The starting design is a 67-residue minibinder whose four helices settle against a bacterial SCP2 domain-containing protein.

Target sequence: MFTRRYQRVIREGVLMQFFANTDELHEVMKELWARIGRDPDMSEKLLQSKLIVQFQYREPEGRVTVDCSDGKEMKVLTGKQSLKPVVEMSMKADVAHEFWLGKVNVPFAIVSGKIMARGPVAKALQLLPVIKPAFDIYPNVISQHKKVMA

Starting binder: NEDLEELKEEVEEEFEESSPEEVSELLDELPVEEDPEFVDALDSGDYRRALRRFREIARRVLRRVRQ

The two are predicted to dock like this:
Amino acid sequence: MFTRRYQRVIREGVLMQFFANTDELHEVMKELWARIGRDPDMSEKLLQSKLIVQFQYREPEGRVTVDCSDGKEMKVLTGKQSLKPVVEMSMKADVAHEFWLGKVNVPFAIVSGKIMARGPVAKALQLLPVIKPAFDIYPNVISQHKKVMA
Amino acid sequence: NEDLEELKEEVEEEFEESSPEEVSELLDELPVEEDPEFVDALDSGDYRRALRRFREIARRVLRRVRQ
Repeated sequence: MFTRRYQRVIREGVLMQFFANTDELHEVMKELWARIGRDPDMSEKLLQSKLIVQFQYREPEGRVTVDCSDGKEMKVLTGKQSLKPVVEMSMKADVAHEFWLGKVNVPFAIVSGKIMARGPVAKALQLLPVIKPAFDIYPNVISQHKKVMA
Repeated sequence: NEDLEELKEEVEEEFEESSPEEVSELLDELPVEEDPEFVDALDSGDYRRALRRFREIARRVLRRVRQ
């Protein structure tokens, strides 16, 4: 029976957003960052930054905090946190989706207002080359997520 | 102060005649993360100055590529 899958397709055909709800967004992003954290080439340089970066999403609302502050373990937290981020990045969830597909130039997205950034943004931008391998990981994360939801 | 929306439109106009693939390649080549003026503007929250500098860098690179 395709009732729930059919309704999801119809809703996506009308919707202008990729993620149906906050839980889906958080599950995908948490899994993605977990895989980044297990990749020593990416995680080592991210941990050396010691940054706390918070992604604040809209449509749907979401919040993902990546905490590298101790330099040893990358902690990925979803939802509201009392932890104070050093860098804040605010965007529509669809912009984040396109970014992880490798379709977004972050400096241009910031200056054009698609991403609102606060804090030592230049230092965060220096880490963009480090996380490019995750662009090959992200399609697998969303594919496995959609298979489970089926 | 200048209208930020006008500056955004001016930057987008620099790329209007380029294909999406050409725009993606060009944007990857822009050395904006290394540019001291752009970095300072972003870190101080001066998006008008950052956008103006972004446009200057884009124009310089576009002239070089089109030669």

The binder's Val11, Phe38, Leu51 and Phe54 cover a greasy helical patch formed by the target's Pro107, Phe108 and Val111. Around it, the binder's Lys8, Asp43 and Tyr47 hydrogen-bond to target backbone. Every structure here is a model, and every verdict on binding is a prediction drawn from the modeled interface.

Each variant is built on and compared with the reference, the best design so far. Swapped residues always belong to the binder, and the residues they touch belong to the target.

Problem: Lys8 bonds to Ser112's backbone, Asp28 grazes Asn105, and Phe38 covers Pro107 and Val111. What comes of changing lysine 8 to glutamate, aspartate 28 to histidine and phenylalanine 38 to tryptophan?

Solution: Computed binding goes down, with no reliable pose. Glutamate cannot donate lysine's hydrogen bond, and tryptophan may crowd the patch.

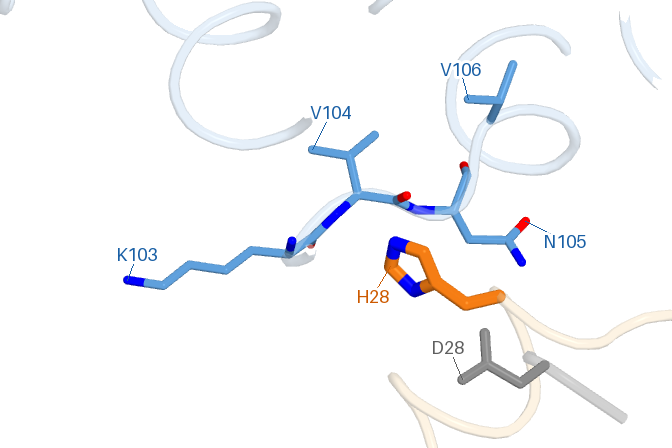
Aspartate 28 to histidine near Asn105, overlaid on the earlier pose, with the old side chain gray, the new one orange and target residues blue. Only one of the repeated predictions is pictured each time, with dashes for its possible hydrogen bonds; only those that persist from model to model count as bonds in the text.

Problem: At those same Ser112 and Pro107/Val111 contacts, what about lysine 8 to glutamine with phenylalanine 38 to arginine?

Solution: Down goes computed binding, and the model cannot place the binder with certainty. Arginine's charge probably suits the nonpolar patch poorly.

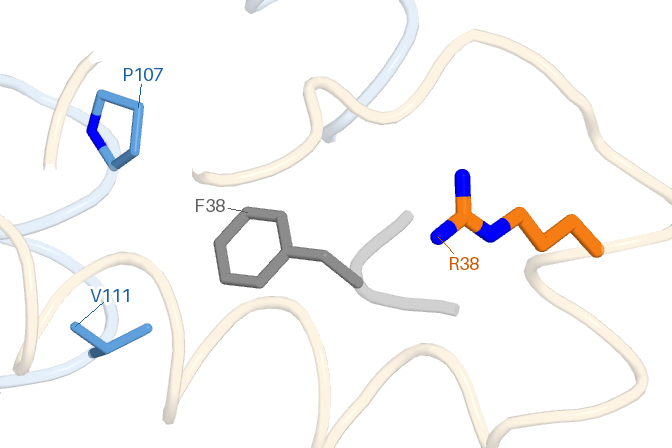
Phenylalanine 38 to arginine beside Pro107 and Val111.

Problem: Phe38 and Phe54 share the central patch, while Tyr47 touches Ile110 and bonds to Ala117's backbone. How do phenylalanine 38 to leucine, tyrosine 47 to phenylalanine and phenylalanine 54 to histidine fare?

Solution: Computed binding drops and no dependable pose emerges. Replacing both central phenylalanines plausibly weakens the hydrophobic cover.

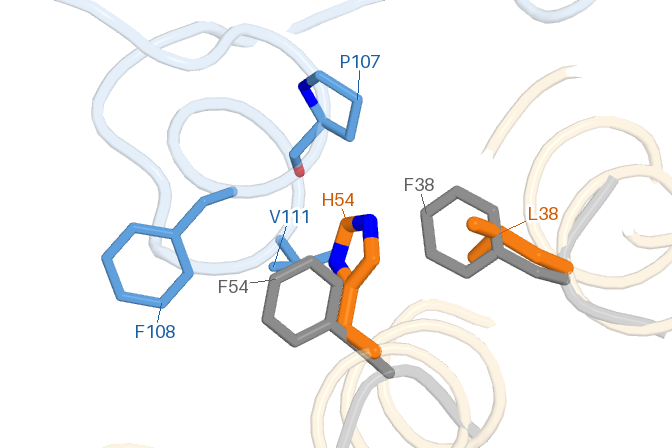
Phenylalanine 54 to histidine and phenylalanine 38 to leucine near Pro107, Phe108 and Val111.

Problem: Lys8 meets Ser112, and Phe54 spans Pro107, Phe108 and Val111. What follows from lysine 8 to arginine with phenylalanine 54 to valine?

Solution: Computed binding goes down, leaving the placement uncertain. Valine is hydrophobic but probably too short to span the patch.

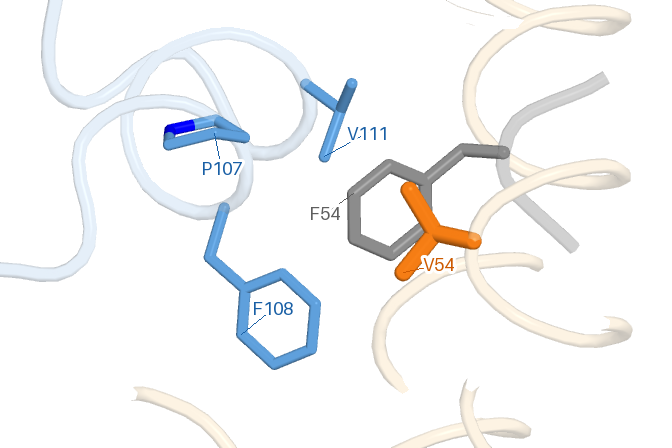
Phenylalanine 54 to valine facing Pro107, Phe108 and Val111.

Problem: Lys8 bonds to Ser112, Ser24 has no lasting contact, and Leu27 lies against Asn105 and Phe108. What of lysine 8 to arginine, serine 24 to glutamine and leucine 27 to threonine?

Solution: Computed binding goes up, making this the reference. In a shifted pose, Arg8 bonds to Val111's backbone and rests on Ser112. Gln24 has no stable partner, and Thr27 only brushes Asn105 and Lys132. Arginine's reach may help, and its presence here casts suspicion on Val54 in the previous variant.

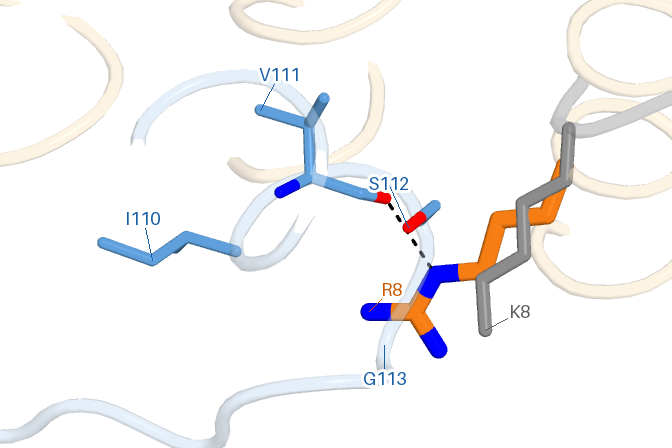
Lysine 8 to arginine beside Val111 and Ser112.

Problem: Arg8 bonds to Val111, Glu33 skims Pro107, Leu125 and Gln126, and Phe38 covers the patch. Where do arginine 8 to methionine, glutamate 33 to leucine and phenylalanine 38 to histidine lead?

Solution: Computed binding falls sharply, with no trustworthy pose. Methionine cannot make arginine's bond, and histidine likely offers a poorer nonpolar surface.

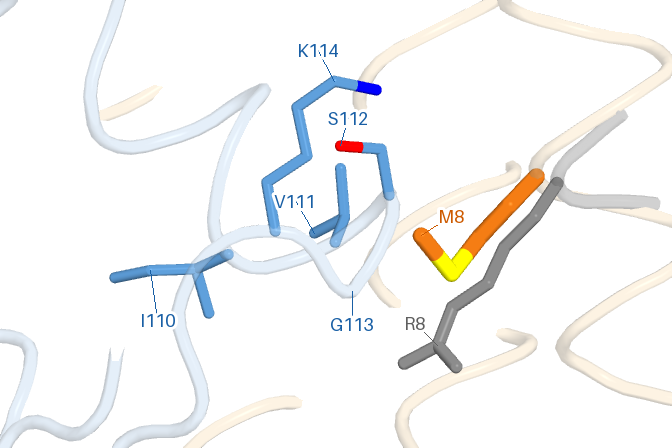
Arginine 8 to methionine near Val111 and Ser112.

Problem: Asp43 bonds to Ala122's backbone and Leu51 touches Val111. What happens with aspartate 43 to glutamate and leucine 51 to serine?

Solution: The pose becomes uncertain as computed binding goes down. Glutamate keeps the charge but may overshoot the backbone, while serine brings polarity beside Val111.

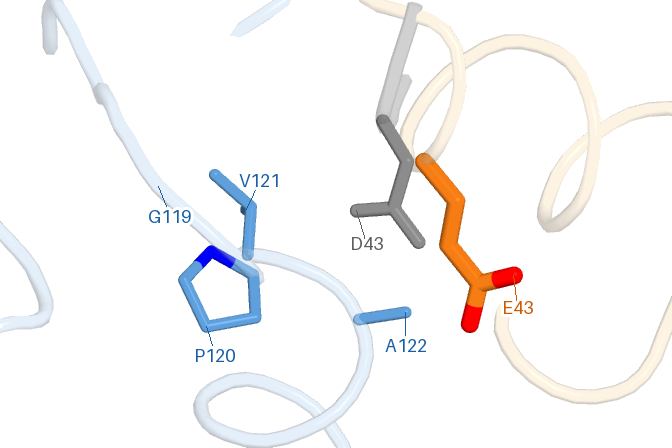
Aspartate 43 to glutamate near Val121 and Ala122.

Problem: Arg8 and Asp43 bond to the backbone of Val111 and Ala122, respectively. How about arginine 8 to isoleucine with aspartate 43 to tyrosine?

Solution: Computed binding declines, without a settled pose. Isoleucine's side chain cannot hydrogen-bond, and tyrosine seems too bulky to stand in for aspartate.

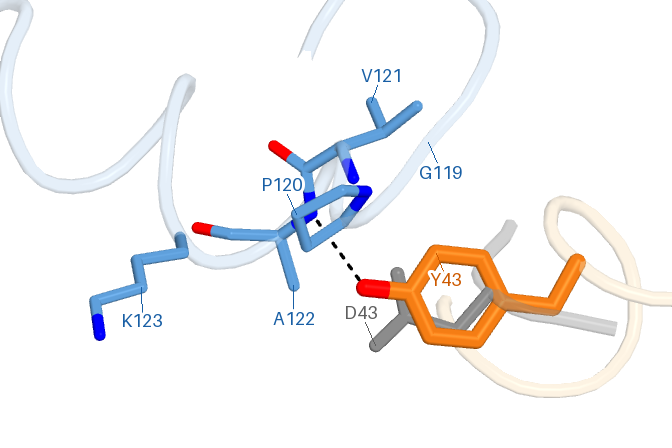
Aspartate 43 to tyrosine near Val121 and Ala122.

Problem: Phe38 and Leu51 both touch Val111, and Tyr47 meets Ile110 and Ala117. What results from phenylalanine 38 to histidine, tyrosine 47 to asparagine and leucine 51 to aspartate?

Solution: Computed binding goes down, and no convincing complex appears. Burying aspartate's charge against Val111 is one likely cost.

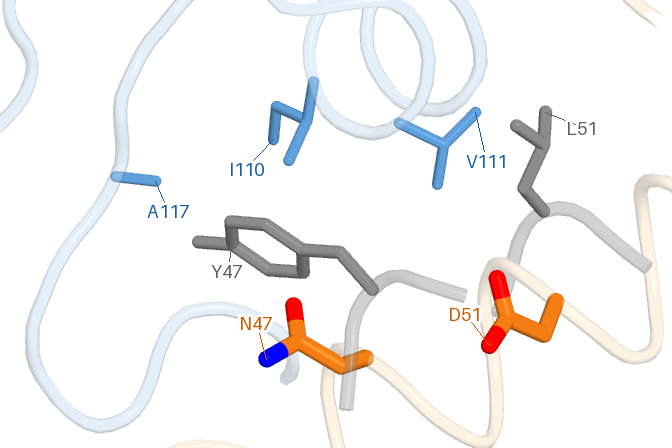
Tyrosine 47 to asparagine and leucine 51 to aspartate near Ile110, Val111 and Ala117.

Problem: Ser18 and Pro31 lack lasting contacts, Thr27 brushes Asn105 and Lys132, and Leu51 touches Val111. What about serine 18 to phenylalanine, threonine 27 to leucine, proline 31 to glycine and leucine 51 to alanine?

Solution: Computed binding goes up substantially, and all four swaps enter the reference. The pose shifts. Leu27 again rests on Asn105 and bonds to it through its own backbone, Ala51 still touches Val111, and Phe54 gains contact with Pro107 and Val111. Phe18 and Gly31 stay clear of the target. Smaller alanine may let the patch seat closer, though no swap is tested alone.

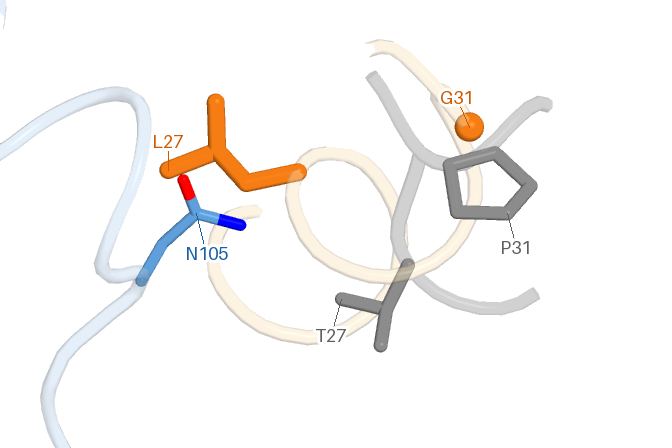
Threonine 27 to leucine and proline 31 to glycine with Asn105, the old binder overlaid on the new pose.

Problem: Val39 lies on Ala122, and Asp43 bonds to the backbone of Val121 and Ala122. What do valine 39 to glutamate and aspartate 43 to serine bring?

Solution: A steep drop in computed binding, and no reliable pose. Probably both a nonpolar contact and a backbone anchor suffer.

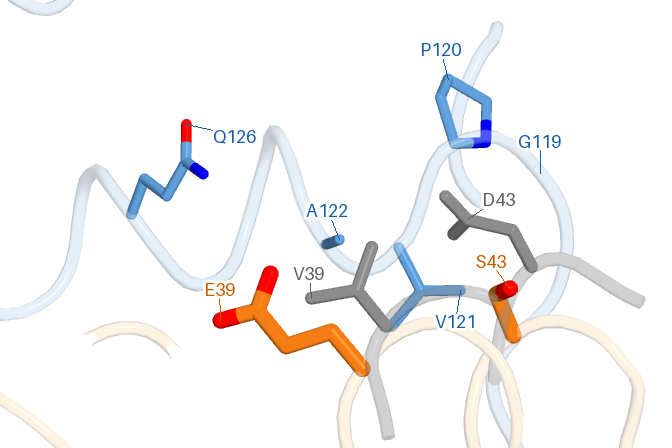
Aspartate 43 to serine and valine 39 to glutamate near Val121 and Ala122.

Problem: Leu4 touches Val111, and Leu27 holds Asn105. What is the effect of leucine 4 to phenylalanine with leucine 27 to isoleucine?

Solution: Computed binding goes far down. Phe4 meets Met116 instead of Val111, while Ile27 touches Asn105 and Phe108 but loses the backbone bond. Branching near the backbone may be awkward at 27, although threonine was tolerated earlier.

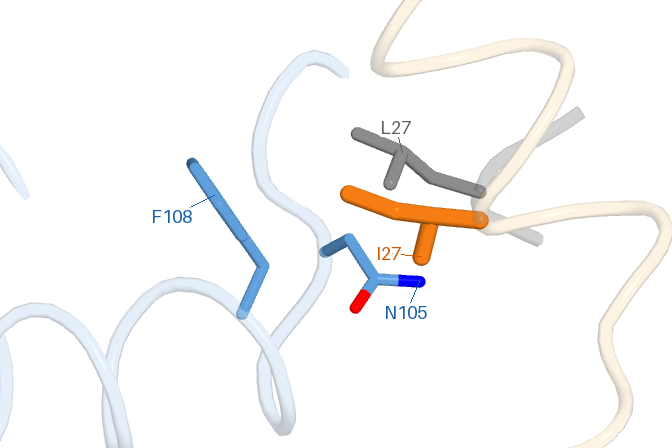
Leucine 27 to isoleucine beside Asn105 and Phe108.

Problem: Leu4 touches Val111, Arg8 rests on Ser112, Gln24 now reaches Gly102 and Lys103, and Glu33 lies on Pro107 and Leu125. What of leucine 4 to valine, arginine 8 to threonine, glutamine 24 to aspartate and glutamate 33 to valine?

Solution: Computed binding drops heavily. In a shifted pose, Val4 only grazes Val111, yet Thr8 adds contact there, Asp24 bonds to Asn105 and forms a salt bridge with Lys132, and Val33 adds a backbone bond to Gln126. These contacts do not explain the decline.

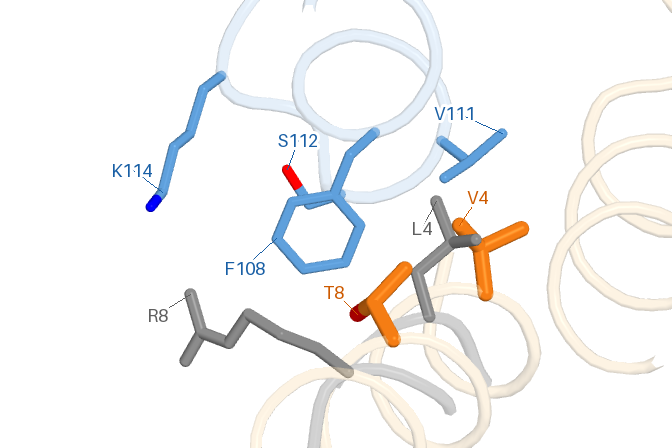
Arginine 8 to threonine and leucine 4 to valine near Val111 and Ser112.

Problem: Leu27 holds Asn105, Glu33 and Phe38 share Pro107, and Ala50 skims Val111. How do leucine 27 to histidine, glutamate 33 to tyrosine, phenylalanine 38 to lysine and alanine 50 to valine do?

Solution: Computed binding plunges, and the placement is unresolved. Lysine's charge on the greasy patch is a reasonable suspect.

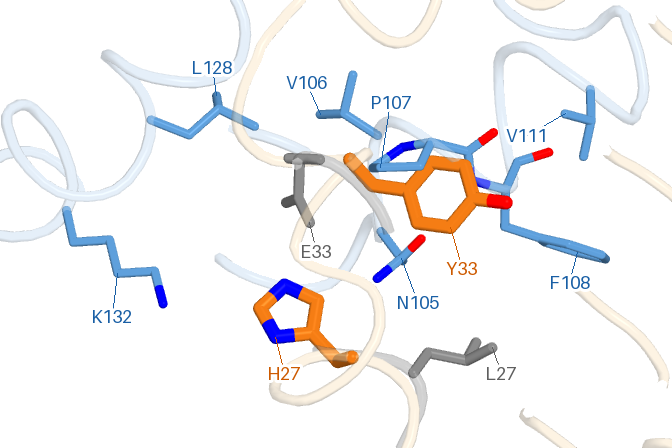
Glutamate 33 to tyrosine and leucine 27 to histidine near Asn105 and Pro107.

Problem: Glu14 has no lasting contact, while Tyr47 meets Ile110 and Ala117. What happens with glutamate 14 to leucine and tyrosine 47 to glutamine?

Solution: Computed binding goes up, and both swaps join the reference. Gln47 trades tyrosine's contacts for Met116, while Leu14 stays off the target. The contacts leave the gain unexplained, though leucine might steady the binder's helix.

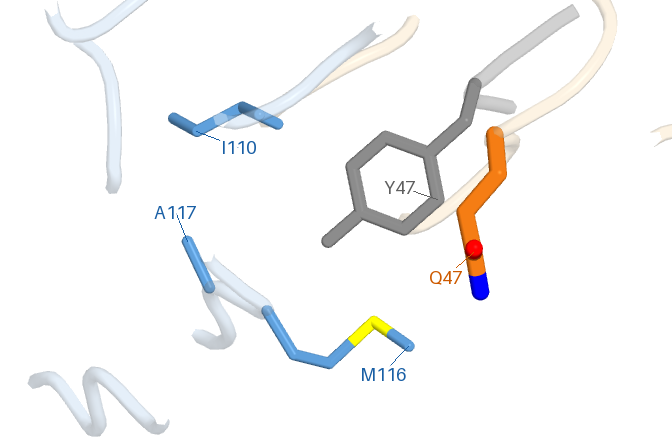
Tyrosine 47 to glutamine near Ile110, Met116 and Ala117.

Problem: Arg8 rests on Ser112 and Gly113, Phe18 has no target partner, Leu27 touches Asn105 and Phe108, and Leu42 touches Val121. What about arginine 8 to valine, phenylalanine 18 to proline, leucine 27 to isoleucine and leucine 42 to histidine?

Solution: Computed binding goes down steeply, with no credible pose. Valine lacks arginine's reach, and histidine may suit Val121 poorly.

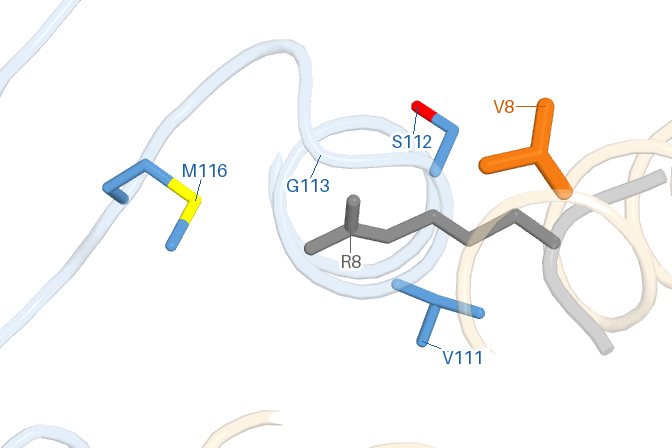
Arginine 8 to valine near Ser112 and Gly113.

The best design overall is the variant that introduced Leu14 and Gln47, which also carries Arg8, Phe18, Gln24, Gly31 and Ala51. Its computed binding is far above the start's, and its interface is predicted with confidence.

Final binder: NEDLEELREEVEELFEEFSPEEVQELLDELGVEEDPEFVDALDSGDQRRAARRFREIARRVLRRVRQ

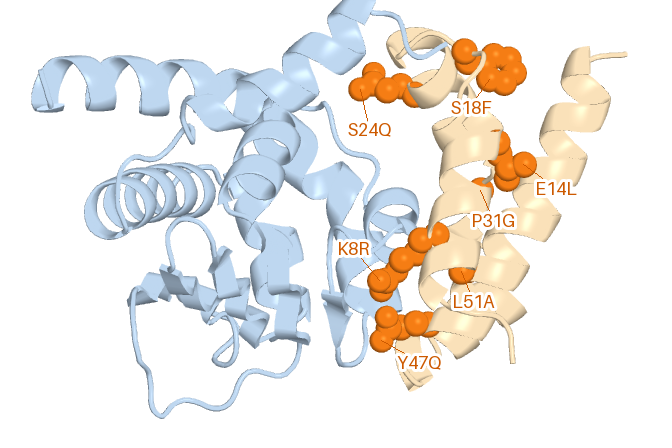
The final complex, target pale blue and binder pale orange, with side chains that differ from the start as orange spheres.

Since swaps always came in groups, advice on single positions is inference. The predictions favor hydrophobic cover over the target's Pro107, Phe108 and Val111, supplied by the binder's Phe38 and Phe54 with Val11, Phe15, Leu27 and Val32. Nearby, binder position 51 appears to suit a small nonpolar residue. The binder's Val39 and Leu42 extend the cover to the target's Ala122 and Val121, whose backbone favors the short, acidic Asp43.

At the rim, the models favor long polar binder side chains: Arg8 on the target's Ser112, Glu12 paired with Lys114, Gln24 reaching Gly102, Glu33 along Pro107 and Leu125, and Gln47 against Met116. They argue against putting charge on the central patch, shortening Arg8, or replacing Leu4, Phe38, Asp43 or Phe54.